Shaping a minibinder against pre-mRNA-splicing factor 38

The starting design is a 92-residue helical minibinder that lays its second and third helices against pre-mRNA-splicing factor 38 from flowering plants (Mesangiospermae), possibly one domain of that protein.

Target: MAEIQTSGRPIDQLLEKVLCMNILSSDYFRDLLRLKTYHEVIDEIYNQVDHVEPWMTGNCRGPSTAFCLLYKFFTMKLTVKQMHGLLKHPDSPYIRAVGFLYLRYYADPKTLWNWYEPFIKDDEVCTRNLLLDPMVA

Starting design: DELISLFKIALENAKDPRELENPLFSLVLLLAKAVRRLNKNVSEEEKKEYKKKGEKIMAEGVDALEKGDLESLREVIKRGIDLYDEIKEKNS

Backbone model:
Amino acid sequence: MAEIQTSGRPIDQLLEKVLCMNILSSDYFRDLLRLKTYHEVIDEIYNQVDHVEPWMTGNCRGPSTAFCLLYKFFTMKLTVKQMHGLLKHPDSPYIRAVGFLYLRYYADPKTLWNWYEPFIKDDEVCTRNLLLDPMVA
Amino acid sequence: DELISLFKIALENAKDPRELENPLFSLVLLLAKAVRRLNKNVSEEEKKEYKKKGEKIMAEGVDALEKGDLESLREVIKRGIDLYDEIKEKNS
């Protein structure tokens, strides 16, 4: 199966340093090590993700479930077919969002247009996440 | 429109090509959304041309980033903004 062309960056350098350190040390991410298949991770996203911010919201602190699961996918190195499954997911905007975030952080930047243009919808929940980081910096 | 204003500010103030990386990627996202929204009154040939232009913006932007070429990157982003405005007019 053809893997996605990646940027070649080490997976522990794809996300902001503090966020990455918190994901790797979190109890939730350590529990994710029990998941062995792509479909198990998809099921976890479906059941456990309700927003796509990098950090927990409200009174909780720590990395979000979305970004822990995103990092889990980084460790599994997704194929083109698997990415199509994420981006075309009919029911969960969070599964689609994790797919777009994977591409944003890990895919070869030269390929982003070809991933975004056919699949990105106007109301994708990751849109503000992707745009806010560039504008704040 | 607010995002475009922020991209223009970043273009004027950037002194390092790395400061324009995120504006470039954000612009490419906006272009992809705009092209996808092109209505049926735009011909398939015209739509294909916009897709090629968007792809070229991304490719040239990434090349400029890899070379550390700030002025090329400014020009790419300016062309991307002009393209975005053109596509938005087609959809209005």

Nothing here is measured: a model predicts every structure and every effect on binding.

On the binder's second helix, F25, L29, L30 and A32 cover a largely nonpolar stretch of the target that includes L112, W113, Y116, I120 and L131, while N22, K33, R36 and R37 add polar contacts. The binder's third helix lines up along target P109 and W113. Substitutions always refer to the binder, and each candidate is built from, and compared with, the best design so far.

1. Q: M replaces L6, which has no lasting target contact, and H replaces F25, which rests on target R104, P109 and L112. Is L6M+F25H predicted to outperform the starting design?

A: Yes, it is, and both substitutions carry forward. M6 stays clear of the target, and H25 touches only R104. A more polar ring may suit that arginine, but the contacts do not explain the gain.

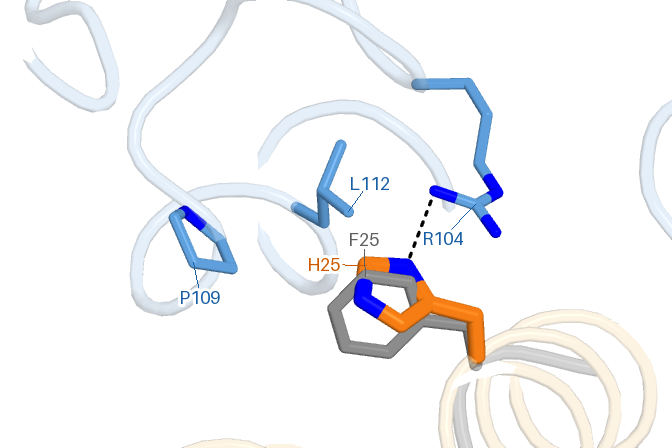
F25H beside target R104, P109 and L112, with the old side chain gray, the new one orange and target residues blue. Throughout, dashed lines are the polar contacts of just the one model drawn; the discussion ignores those that don't recur across predictions.

2. Q: H25 touches target R104, and L29 nestles among target Y116, I120, L130 and L131. Is H25Y+L29M worth synthesizing for tighter binding?

A: No, it is predicted to bind worse. Y25 regains P109 and L112, while M29 trades L131 for C126. Flexible methionine may fill this hollow less snugly than branched leucine, though either substitution could be responsible.

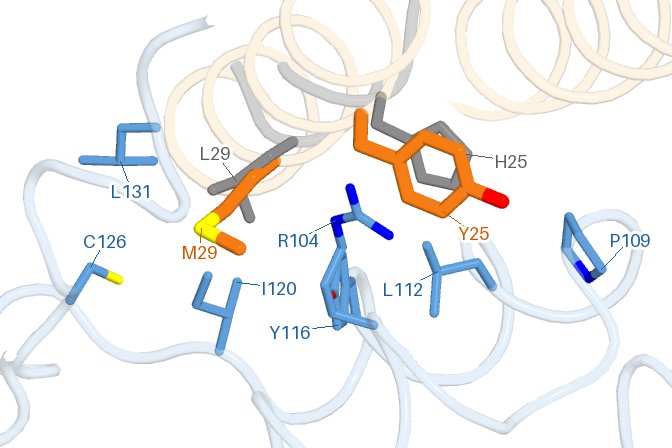
L29M and H25Y with target R104, P109, L112, Y116, I120, C126 and L131.

3. Q: R36 hydrogen-bonds to the target backbone at E117, P118 and I120, and G54 grazes target W113. Which way does R36Y+G54E move predicted binding?

A: Sharply downward, and the model finds no reliable placement for the binder. Tyrosine cannot reproduce arginine's spread of hydrogen-bond donors, and glutamate may crowd W113 where glycine left room.

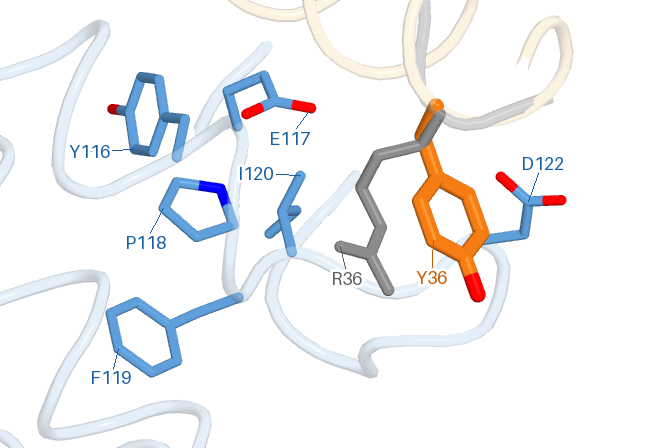
R36Y, laid onto the earlier design's pose, with target residues Y116 through I120 and D122.

4. Q: H25 lies against target R104, and V35 against target W113. Is H25R+V35Y a weaker or stronger partner?

A: Much weaker, the model suggests. R25 hydrogen-bonds to the R104 backbone but brings two positive charges together, a likely penalty. Y35 reaches target E117 as well as W113, while binder K51 loses its contacts with both, perhaps displaced by the larger ring.

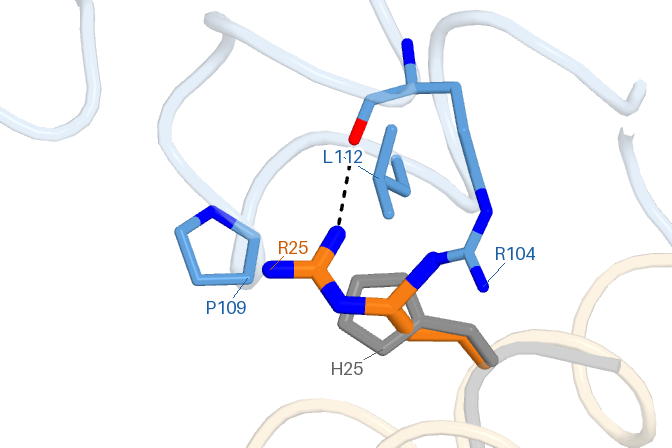
H25R with target R104, P109 and L112.

5. Q: A32 sits against target W113, Y116 and E117, and A59 just brushes target K110. Is A32V+A59S predicted to outperform the best design so far?

A: Yes, and both substitutions are kept. V32 has the same neighbors and plausibly fills the space between them better, while S59 still only brushes K110. Elsewhere, binder V28 meets W113 and binder E21 forms a salt bridge with target R9, so the credit cannot be assigned to one change.

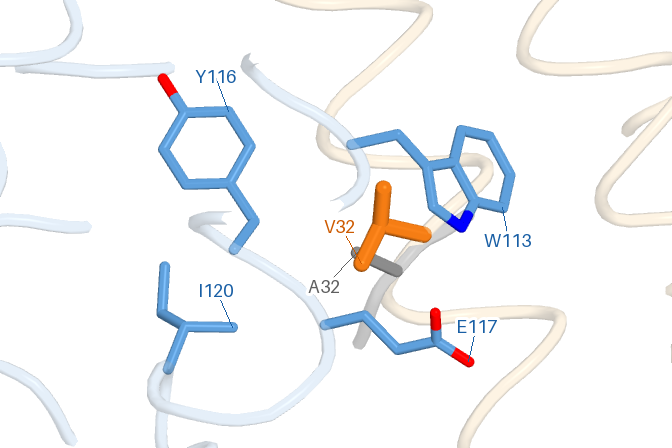
A32V with target W113, Y116, E117 and I120.

6. Q: E21 pairs with target R9, and L29 occupies the hollow lined by target Y116, I120, L130 and L131. Is E21D+L29W worth making?

A: No, it is expected to bind far worse. The binder shifts, and the shorter D21 pairs with target R104 instead. W29 reaches target F100 and C126 but leaves L130 and L131, which suggests that tryptophan is too bulky for the original fit.

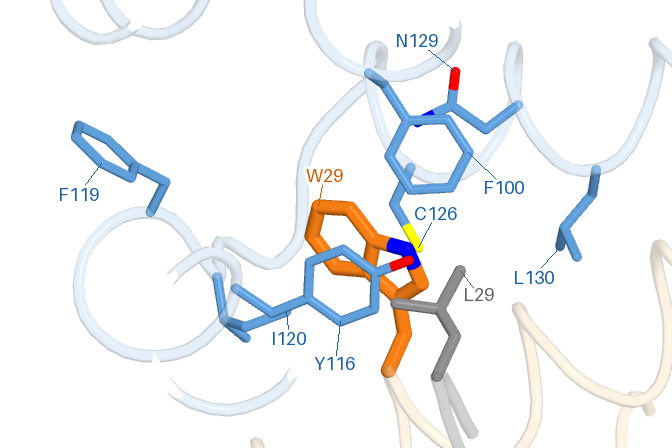
L29W with target F100, Y116, F119, I120, C126, N129 and L130.

7. Q: L30 leans on target L131, and V32 on target W113, Y116 and E117. In which direction does L30F+V32L take binding?

A: Steeply downward, by prediction. Both new side chains keep the old partners, but binder S26 loses a hydrogen bond to the L131 backbone and binder L29 loses target I120. The added bulk at one or both sites may unseat the helix slightly.

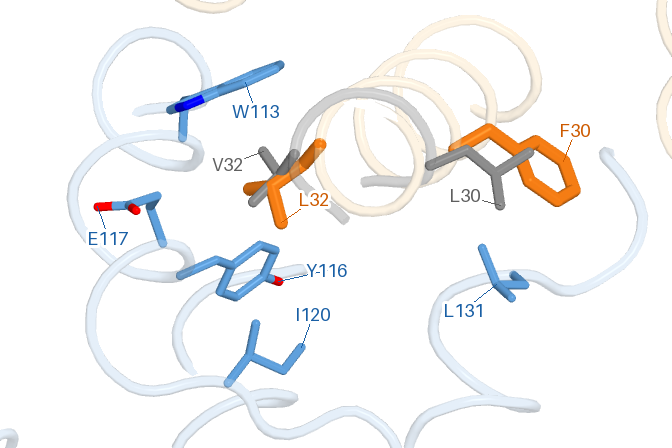
V32L and L30F with target W113, Y116, E117, I120 and L131.

8. Q: L3, on the first helix, touches target L131, and E21 pairs with target R9. Does L3R+E21Q make a weaker or stronger partner?

A: A far weaker one in the model. The binder shifts, leaving R3 only skimming target T127 and Q21 only skimming target Y105, and binder L30 comes off L131. Losing nonpolar cover for L131 and losing the charge pair could each contribute.

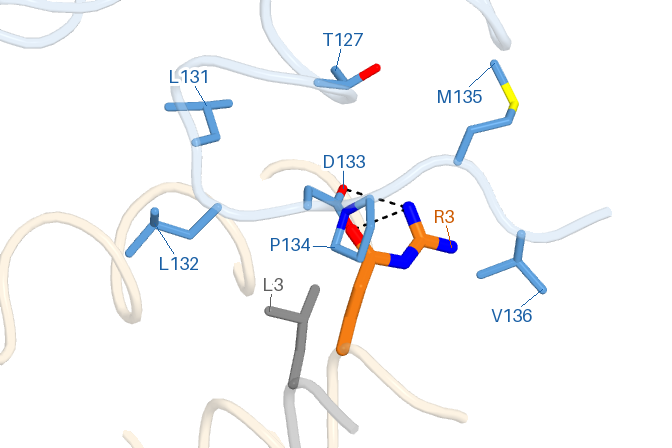
L3R with target T127 and the stretch from L131 to V136.

9. Q: L30 covers target L131, and V32 meets target W113, Y116 and E117. Does L30E+V32F beat the best design so far?

A: No, it is predicted to fall far short. F32 adds target I120 to its contacts, but E30 holds no stable contact, and binder L3 also leaves L131. A charged carboxylate is a poor partner for leucine, making position 30 a plausible culprit.

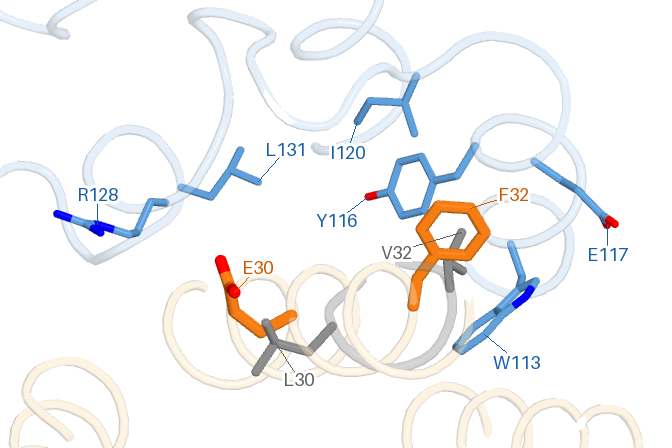
V32F and L30E with target W113, Y116, E117, I120, R128 and L131.

10. Q: V28 touches target W113, while K47, on the third helix, has no lasting target contact. Is V28H+K47Y worth synthesizing?

A: Yes, it is predicted to bind better, and both substitutions carry forward. H28 spreads across target L112, W113 and Y116, and Y47 hydrogen-bonds to target E117. The flat histidine ring probably suits this aromatic patch, and the tyrosine hydroxyl suits the acid at its edge; either may drive the gain.

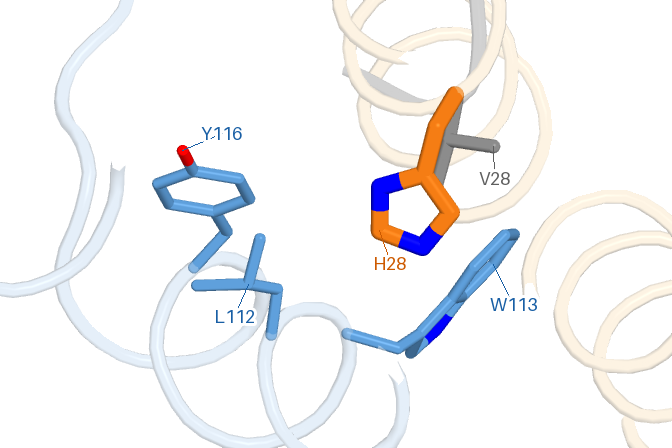
V28H with target L112, W113 and Y116.

11. Q: S26 touches target L131 and hydrogen-bonds to its backbone, and E55 rests on target W113. Which way does S26L+E55Y move binding?

A: Downward, according to the model. Y55 keeps W113 and hydrogen-bonds to target N114. L26 still touches L131 but loses the hydrogen bond, and binder L29 and L30 both come off L131. A small polar residue at 26 may let its neighbors settle closer.

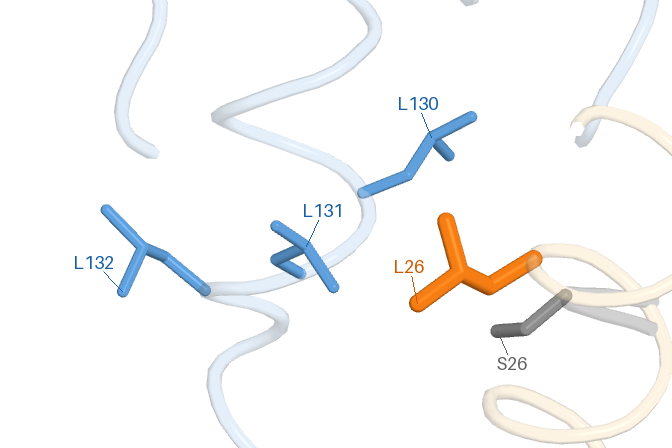
S26L with target L130, L131 and L132.

12. Q: K51 lies along target W113 and hydrogen-bonds to target N114, and V62 touches target P109. Is K51D+V62Q a weaker or stronger partner?

A: Far weaker, the prediction says. The binder adopts a different pose, in which neither new residue keeps a target contact. Aspartate is short and may be repelled by target E117, while glutamine removes a nonpolar partner for P109.

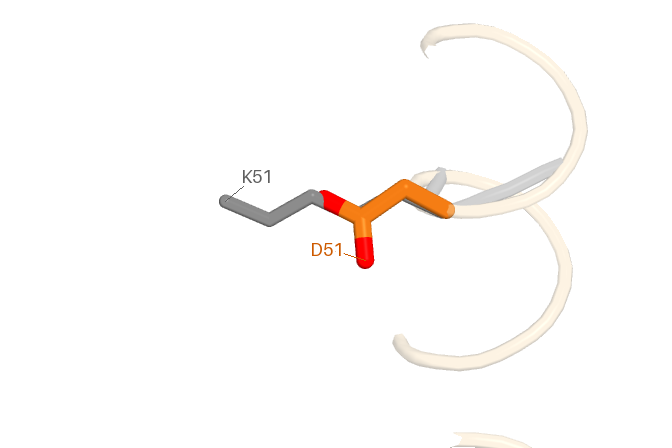
K51D, with the old binder laid onto the new pose and no target residue near enough to draw.

13. Q: K51 contacts target W113 and N114, and E55 also lies on W113. Does K51R+E55K outperform the best design so far?

A: No, predicted performance is on par, and neither substitution is kept. R51 forms a salt bridge with target E117, while K55 keeps W113 and takes over the hydrogen bond to N114. Long side chains seem able to swap these roles with little net effect.

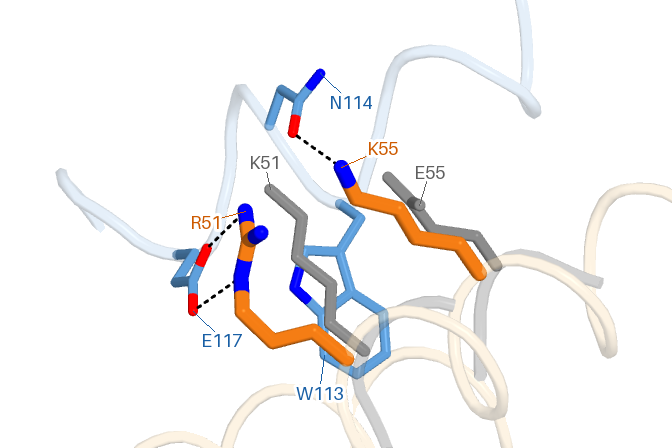
K51R and E55K with target W113, N114 and E117.

14. Q: N22 hydrogen-bonds to target R104 and D133, and V32 sits against target W113, Y116 and E117. Is N22S+V32F worth making?

A: Probably not; predicted binding looks unchanged, and the best design so far stands. S22 keeps D133 but loses R104. F32 gains target I120, while binder R36 loses E117. Phenylalanine can apparently fit here, which points toward L30E as the trouble in candidate 9, although the surrounding sequence differs.

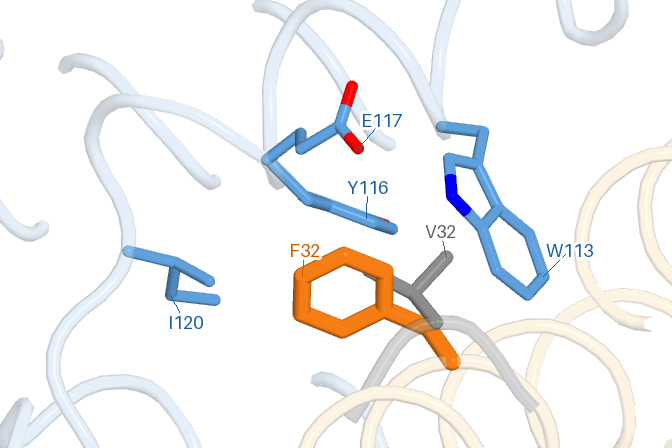
V32F with target W113, Y116, E117 and I120.

15. Q: E21 forms a salt bridge with target R9, and G54 lies at the edge of target W113. In which direction does E21M+G54M take binding?

A: Far downward in the prediction, with no dependable pose. Methionine cannot supply the charge at 21. As in candidate 3, replacing G54 coincides with loss of the pose, hinting that a long side chain has no room there.

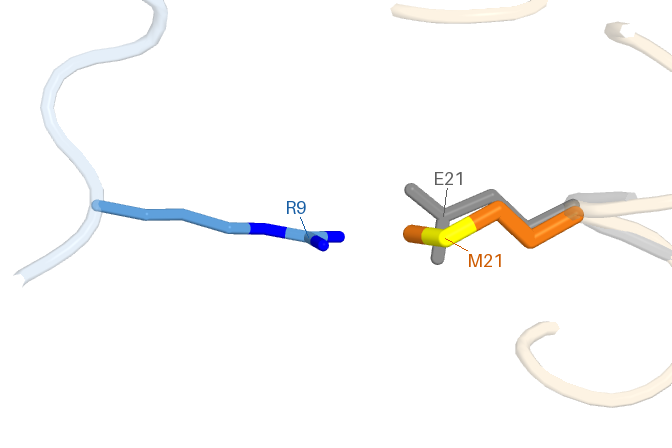
E21M, laid onto the earlier design's pose, with target R9.

16. Q: E21 pairs with target R9, and S59 now rests on target K110. Is E21P+S59P a weaker or stronger partner?

A: Much weaker, as modelled. P21 gives up the salt bridge and only grazes target R104. P59 touches target P109 and K110, but binder Y47 loses its hydrogen bond to target E117. Proline lacks a backbone NH and may distort either helix.

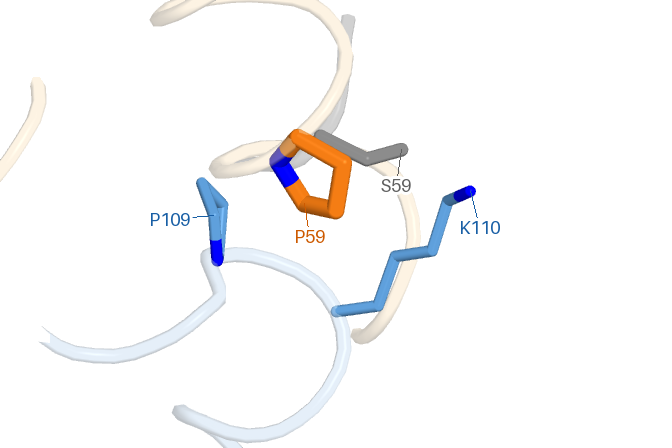
S59P, with the old binder laid onto the new pose, beside target P109 and K110.

The best design overall is candidate 10, which carries L6M+F25H+V28H+A32V+K47Y+A59S. It is predicted to bind far better than the starting design, with a confidently modelled interface.

Final design: DELISMFKIALENAKDPRELENPLHSLHLLLVKAVRRLNKNVSEEEYKEYKKKGEKIMSEGVDALEKGDLESLREVIKRGIDLYDEIKEKNS

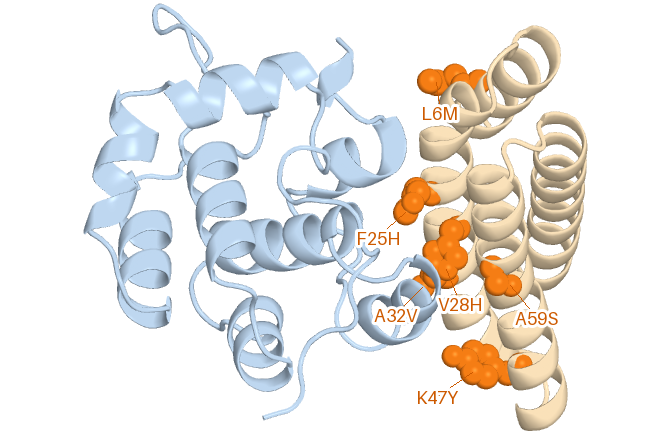
The whole final complex, with the target pale blue, the binder pale orange and side chains that differ from the start as orange spheres.

What does this target want from a binder? Substitutions came in pairs, so each preference is an inference. The predictions favor close, moderately sized cover for target W113 and Y116: histidine at binder position 28 and valine at 32, supported by L31, V35 and the long side chains at 51 and 55. They favor leucines at 3, 29 and 30 around target L131, with a small hydrogen-bonding serine at 26, and nonpolar M58 and V62 over target P109.

Around the rim, the predictions favor glutamate at 21 for target R9, histidine at 25 beside target R104, arginine at 36 for the target backbone and D122, and tyrosine at 47 for target E117. Positions 22, 51 and 55 allow some variation. The changes to avoid, on these predictions, are replacing E21 or R36, putting a long side chain at 54, adding bulk at 26, 29 or 30, placing charge against L131, setting like charges near R104 or E117, and introducing proline into the contact helices.